Edits to a minibinder against a Thermofilum SWIM-type protein

An aspartate on a loop of the target marked one side of the site, near a nonpolar helical patch and a neighbouring loop rich in positive charge. The target was a SWIM-type domain-containing protein from Thermofilum, possibly a single domain of it, and the binder was an 80-residue minibinder. All structures and effects on binding described here were computed, and none was measured at the bench.

Target sequence: MRRRDPSRQEVRETLRQAEKLVKDSLETAKTDSLSEAIRQLYQVFPKEQWLERAVTRYLLATVEEQSRHTWLVKGVPELGDKKAYYLVTQVGDKYECSCYNAPFGWTRRKNICTHIAAVMLYKRRRYIDEYISDENNDY

Starting binder: MLKILKRIKIKVKKKKFDFYIVKDEDKDRKIIIIINSKGDVTVYILEEDDDEDAKQVILFYLWMTLDPKEFNKVRKRILA

A model of the two together, with the target as the first chain:
Amino acid sequence: MRRRDPSRQEVRETLRQAEKLVKDSLETAKTDSLSEAIRQLYQVFPKEQWLERAVTRYLLATVEEQSRHTWLVKGVPELGDKKAYYLVTQVGDKYECSCYNAPFGWTRRKNICTHIAAVMLYKRRRYIDEYISDENNDY
Amino acid sequence: MLKILKRIKIKVKKKKFDFYIVKDEDKDRKIIIIINSKGDVTVYILEEDDDEDAKQVILFYLWMTLDPKEFNKVRKRILA
């Protein structure tokens, strides 16, 4: 039966995987979808440690879709989380995370957190797993 | 008092976006207003920070709404 909470060892191993993946994605021209997503996120927020945390959350499968516009992201203490889970919601094109409550969220700079980034990587998993390049090709 | 500092128009494939970088002079902060081709409005409030934060928000929005190839076509317009 699959564990709901990752062990400390699993988190540390996954974080090392994420560190290597981020470094490789930024230093090489790997063409897989996850490497491309990492390079694109670096264009958005050029902080390797931020990227490493986002990728770690994705690799640990911390994201669970609750509805079409709502996701739960399991907290990971080794990544600095103090809560067991975070709620990410989408209203229109805007994503918000419960790590920024609504009043503080509208006044917070950027609205860019690794919980939202993990949800976006989760939503892109179709591109990452099965749809690496594009629409050209073969039927 | 709201003053439009900059307007950026992005078109890729059939998607259009209008970005307005607005100064709220009363509260001394910036607001990013985004209008997509469906007419949906998205608003981000930026406290005190300047052009770099606005670029990051616009890029994050585009990364979330465009597929990877579409994003690559437009990212340099924003980074320049």

In the starting model, the binder's first helix laid L59, F60, W63 and M64 across a patch that included target L41, V44, I116 and M120. Its fourth strand ran beside target K94, and its second helix lay near target Q40 and Q43. Each step edited the parent sequence, meaning the best design up to that point.

Step 1 made D49S, and in its presence predicted binding appeared unaffected. Neither aspartate nor serine at this binder loop position kept a steady contact with the target, so the lost charge probably had little to do there. The parent sequence stayed as it was.

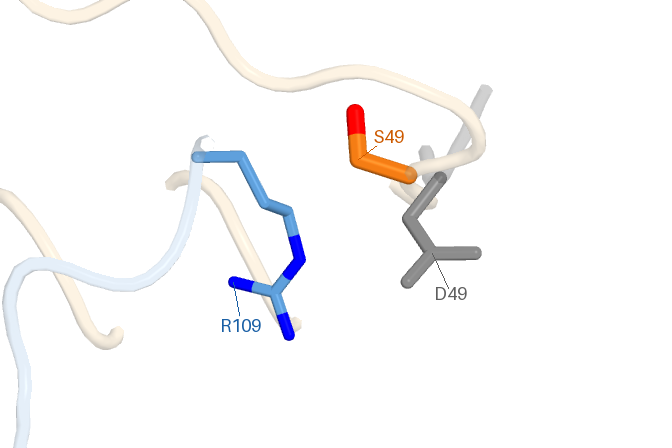
D49S near target R109, with the old side chain in gray, the new one in orange and the target in blue. In every panel, a dashed line is a polar contact in that particular model; only those that persist from model to model count as bonds in the text.

Step 2 made N72S, which kept computed affinity about the same. On the binder's second helix, N72 had hydrogen bonded to target E36 and Q40. The shorter serine reached only Q40, and binder W63 lost its own hydrogen bond to that glutamine. These bonds seemed to add little, and the edit was not kept.

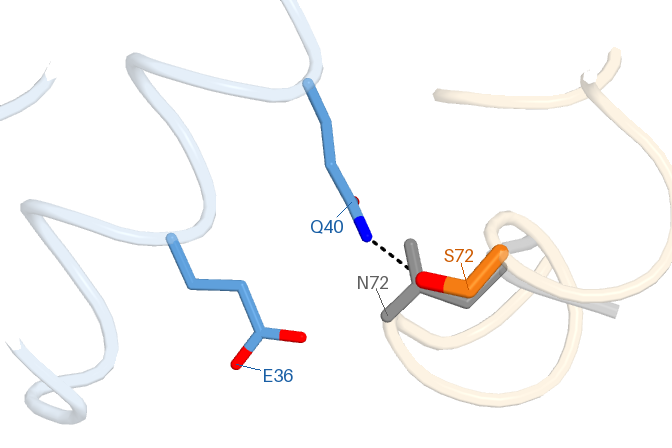
N72S with target E36 and Q40.

With D67S in step 3, the binder's modelled hold on the target stayed steady. The loop aspartate had grazed target Y127, and serine grazed R124 instead. Binder Q56 lost its hydrogen bond to target K110 and binder L79 left target Q43, at no evident cost. The edit was set aside.

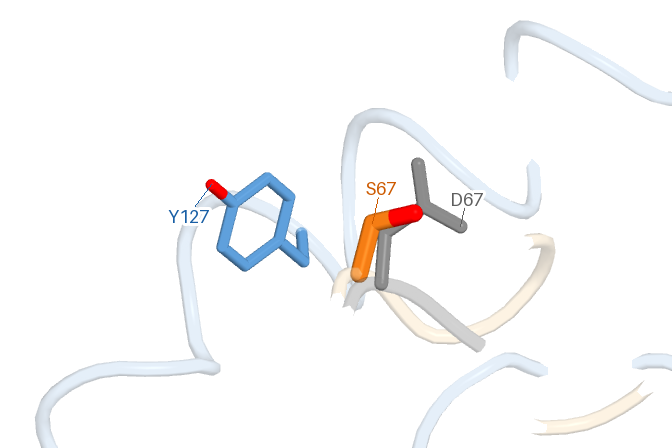
D67S beside target Y127.

In step 4, N36Y was expected to lower affinity sharply. N36, on the binder's third strand, had hydrogen bonded to target D93. The tyrosine variant could not be placed reliably on the target, so its contacts were unknown. A large ring may not have fitted where the small amide met the aspartate. N36 stayed.

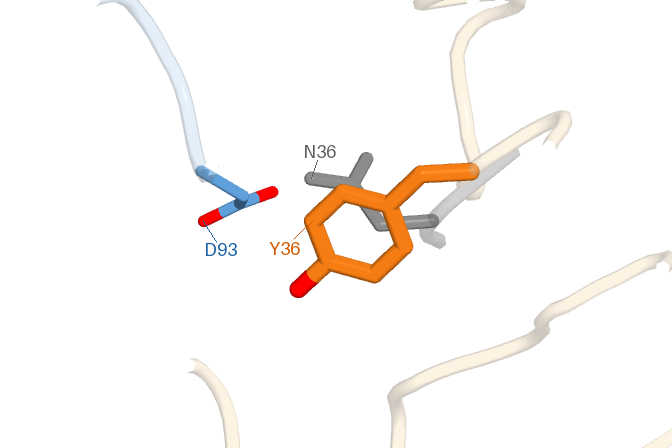
N36Y next to target D93.

The E47I edit of step 5 seemed to do little to predicted binding. The binder's loop glutamate had only skimmed target T107, R108 and R109, whereas isoleucine rested against R109. Binder D53 stopped leaning on target K110, and binder Q56 lost its hydrogen bond to it. Gain and loss may have cancelled, and the edit was dropped.

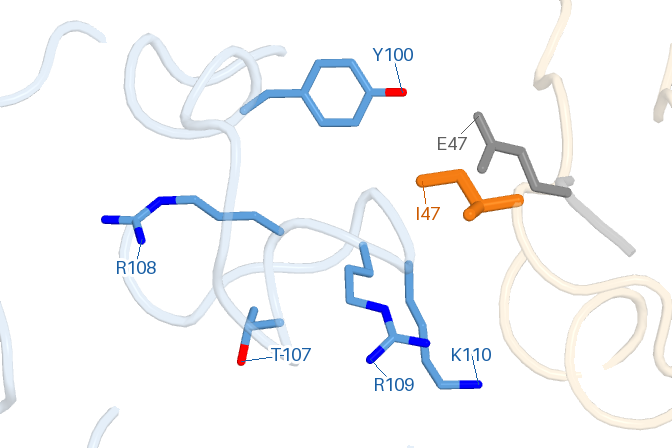
E47I with target T107, R108, R109 and K110.

Step 6 made W63F, and predicted binding appeared enhanced. In the first helix, tryptophan had lain against target Q40, L41, M120, L121 and R124, with a hydrogen bond to Q40 and a backbone hydrogen bond to R124. Phenylalanine gave up L121 and the bond to Q40 but kept the rest. Binder P68 gained contact with target R124, while binder D53 and Q56 lost their links to target K110. The smaller, wholly nonpolar ring perhaps seated more easily between the target's helices. W63F entered the parent sequence.

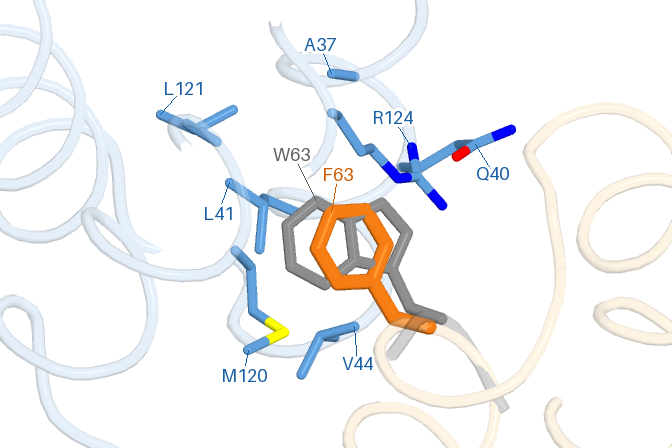
W63F among target Q40, L41, M120, L121 and R124.

Step 7 made D53K, which lowered computed affinity. In the new parent sequence, this aspartate on the first helix only brushed target R109. Lysine put a positive charge close to that arginine, so repulsion was the likely cost, even though the original contact was faint. D53 was retained.

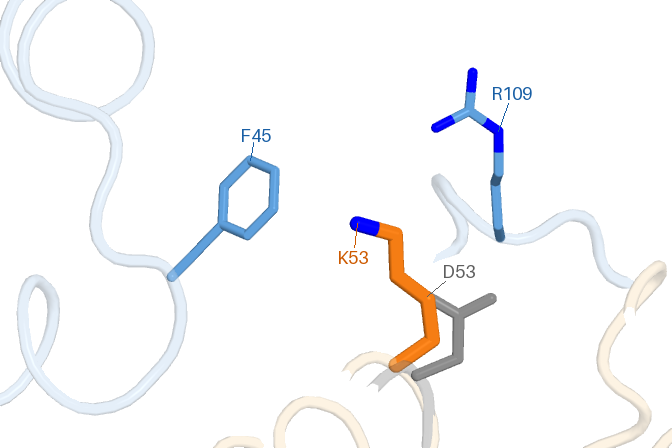
D53K with target F45 and R109.

With L66H in step 8, the modelled hold loosened. Leucine and histidine alike made only glancing contact with target R124 from this binder loop, and the contacts did not explain the decline. The edit was not kept.

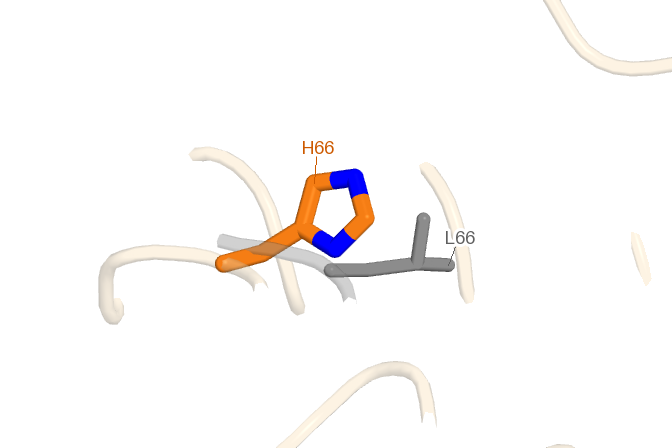
L66H, with no target residue close enough to be drawn.

In step 9, F63P was expected to lower affinity greatly. The variant had no dependable docked arrangement. Proline removed the ring that had covered target L41 and M120, and because it lacks a backbone amide hydrogen it may also have distorted the binder's first helix. F63 stayed.

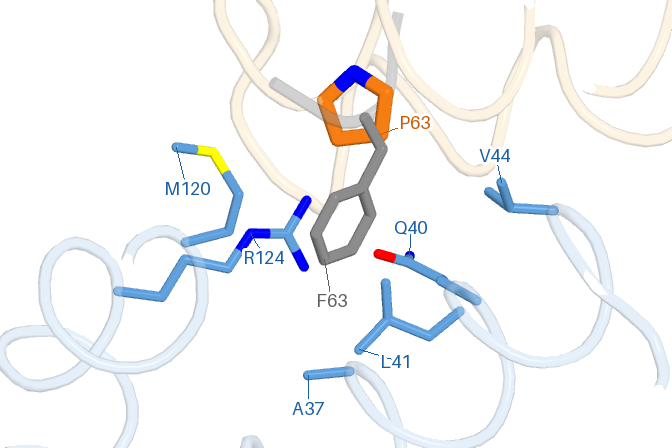
F63P laid onto the earlier design's pose, with target Q40, L41, M120 and R124.

The F63H edit of step 10 seemed to hurt predicted binding badly. Here too the binder's placement was uncertain. Histidine is aromatic, but it is smaller and more polar than phenylalanine, which probably made it a poor partner for target L41 and M120. The edit was discarded.

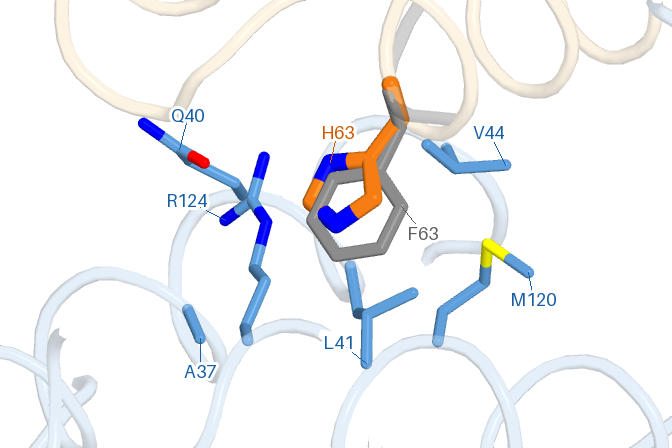
F63H laid onto the earlier design's pose, with target Q40, L41, M120 and R124.

Step 11 made T65W, and predicted binding appeared much diminished. The threonine, at the end of the first helix, had rested on target D93. Tryptophan kept that contact, reached target Q90 and hydrogen bonded to the D93 backbone. Binder T42 also gained target D93, and binder F60 gained target M120. These additions did not account for the loss, though bulk beside the aspartate may have strained the fit. T65 was retained.

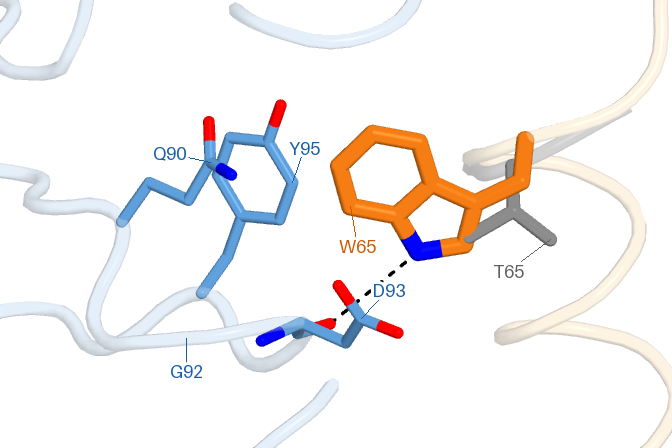
T65W with target Q90, G92, D93 and Y95.

Step 12 made F63Y, which left computed affinity about unchanged. Tyrosine preserved the contacts of phenylalanine, added target V44 and hydrogen bonded to the backbone of target A37. The pocket apparently accepted a hydroxyl on the same six-membered ring, with the new bond perhaps just repaying the cost of burying it. The parent sequence kept F63.

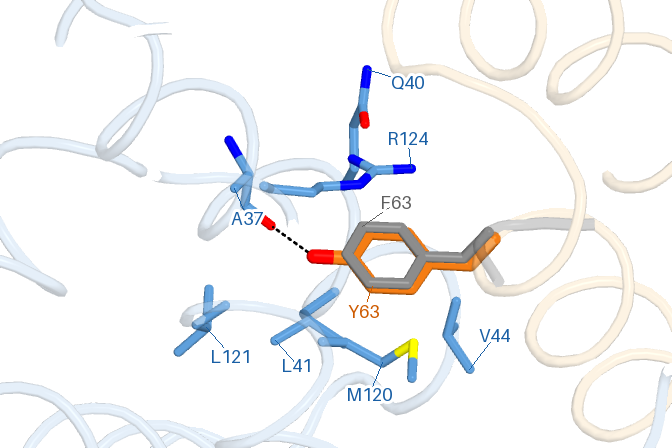
F63Y among target A37, Q40, L41, V44, M120 and R124.

With D67W in step 13, the modelled hold weakened. The loop aspartate had lain against target Y127, whereas tryptophan settled farther along, on Y131 and D134. Binder F60 picked up target L41, and binder F63 picked up target A37. Since serine had been tolerated here, bulk was a likelier cause than the lost charge. The edit was dropped.

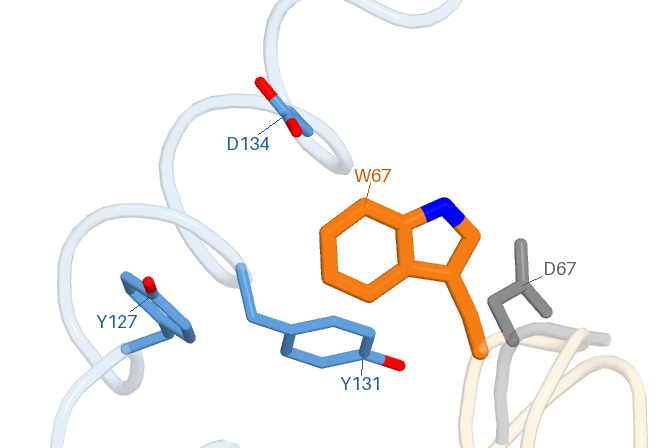
D67W with target Y127, Y131 and D134.

In step 14, Y44W was expected to reduce affinity steeply. On the binder's fourth strand, Y44 had bridged target K94 and N111. Tryptophan held on to K94 alone, suggesting that its wider ring could not take up the same position. Y44 stayed.

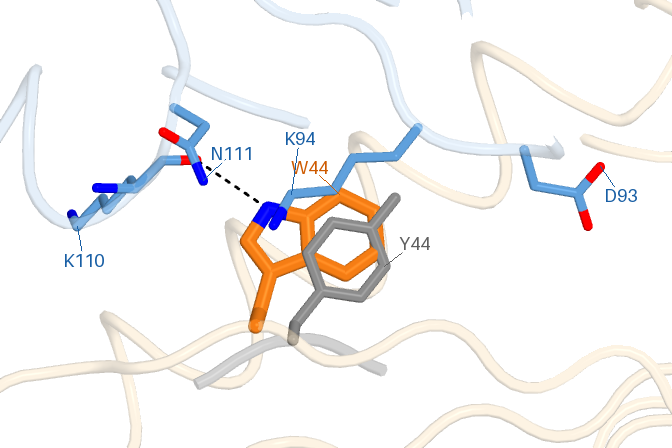
Y44W with target D93, K94, K110 and N111.

The Y44F edit of step 15 seemed to hurt predicted binding. Phenylalanine also kept target K94 and lost N111. Only the hydroxyl had been removed, so that polar tip probably supplied the reach to the asparagine, although no hydrogen bond was seen between them. The edit was not kept.

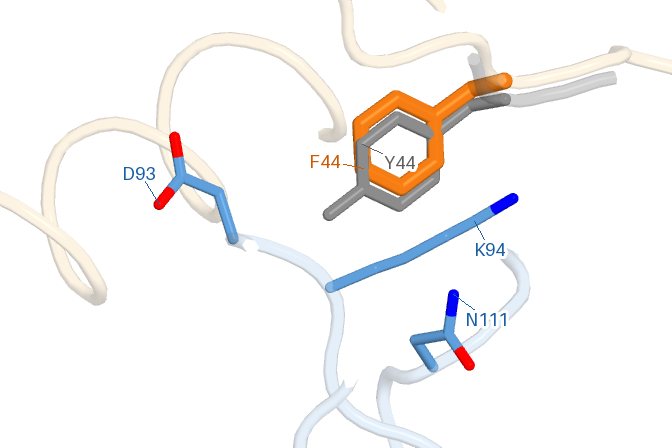
Y44F with target D93, K94 and N111.

Step 16 made R75V, and predicted binding appeared improved. On the second helix, arginine had both lain against target Q43 and hydrogen bonded to it. Valine kept the contact without the bond. A compact nonpolar side chain may have covered the glutamine at less cost than a long, flexible, charged one, though the contacts alone did not show why. R75V joined W63F in the parent sequence.

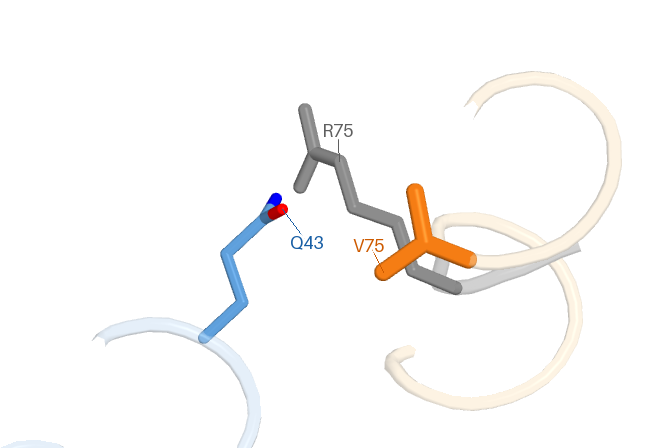
R75V beside target Q43.

Step 17 made D67P, which kept computed affinity roughly level. Aspartate had lightly brushed target R124 and Y127, and proline brushed Y131 instead. Like serine, this compact residue seemed to fit a binder loop position that did little at the interface. D67 remained.

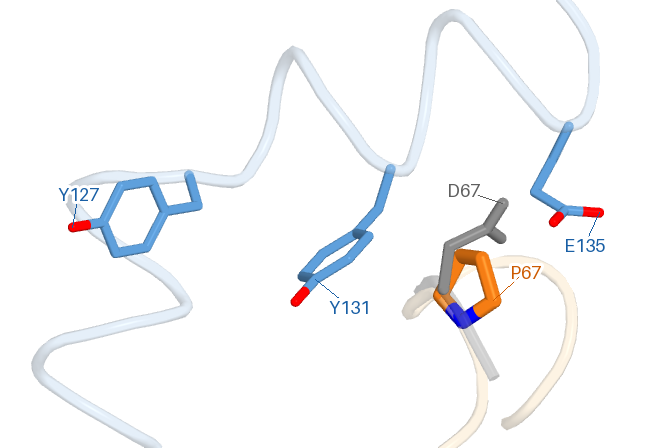
D67P with target Y127, Y131 and E135.

With F60L in step 18, the modelled hold slackened. From the first helix, phenylalanine had touched target L41, V44, I112 and I116. Leucine kept V44 and I112 and gained N111, but lost L41 and I116. Binder F63 gained target V44, while binder Q56 left target F45. The smaller side chain probably underfilled the nonpolar pocket, and F60 was retained.

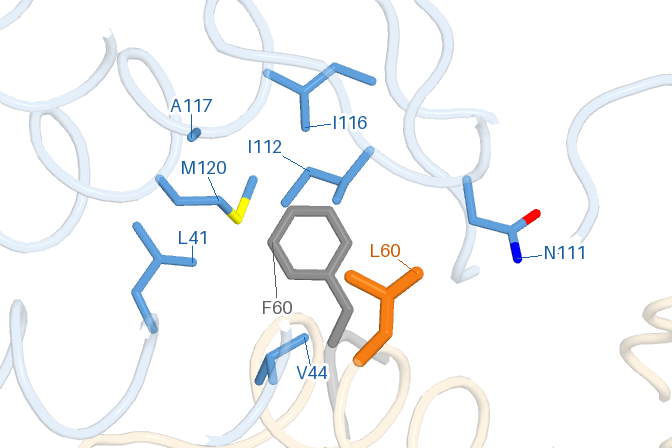
F60L among target L41, V44, N111, I112 and I116.

In step 19, Y44R was expected to lower affinity severely. Arginine still lay along target K94, but it brought a like charge close and lost N111. Binder T42 lost its contact with K94, and binder V43 lost its backbone hydrogen bond to it. New contacts between binder Q56 and target K110 did not compensate. Repulsion probably disturbed the strand pairing, on top of the loss of N111 shared by every replacement of this tyrosine. The edit was discarded.

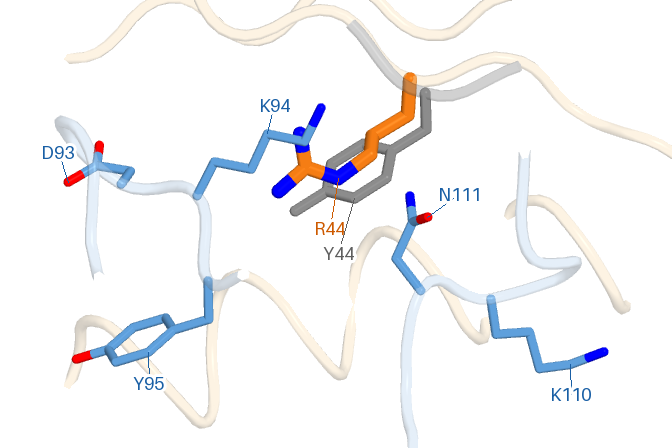
Y44R with target D93, K94, Y95, K110 and N111.

The best design overall carried W63F/R75V. It was predicted to bind far better than the starting binder, and its interface was modelled with confidence.

Final binder: MLKILKRIKIKVKKKKFDFYIVKDEDKDRKIIIIINSKGDVTVYILEEDDDEDAKQVILFYLFMTLDPKEFNKVVKRILA

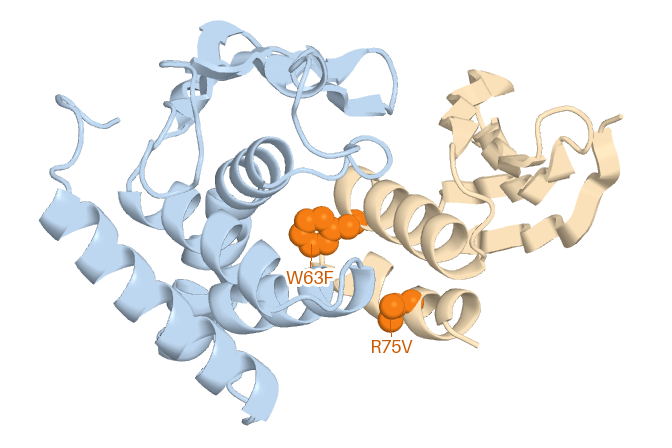
The whole final complex, with the target in pale blue, the binder in pale orange and the side chains changed by W63F/R75V as orange spheres.

The predictions favored a binder that filled the target's nonpolar helical patch with well-fitted aromatic rings. Binder position 60 preferred phenylalanine to leucine against target L41, V44, I112 and I116. Position 63, against target L41 and M120, did best with phenylalanine or tyrosine, less well with tryptophan and very poorly with histidine or proline. On the strand, binder position 44 favored tyrosine spanning target K94 and N111, next to the backbone hydrogen bond from binder V43 to K94.

Around that core, the predictions favored the modest side chains of binder N36 and T65 beside target D93, and valine over arginine at binder position 75 against target Q43. They preferred aspartate to lysine at binder position 53, which formed salt bridges with target R109 and K110 in the final model. Binder positions 47, 49, 67 and 72 accepted some changes without gain. The features to avoid were positive charge facing target K94 or R109, large rings near target D93, tryptophan at binder position 67 and histidine at 66. Extra contacts and hydrogen bonds did not by themselves raise predicted affinity.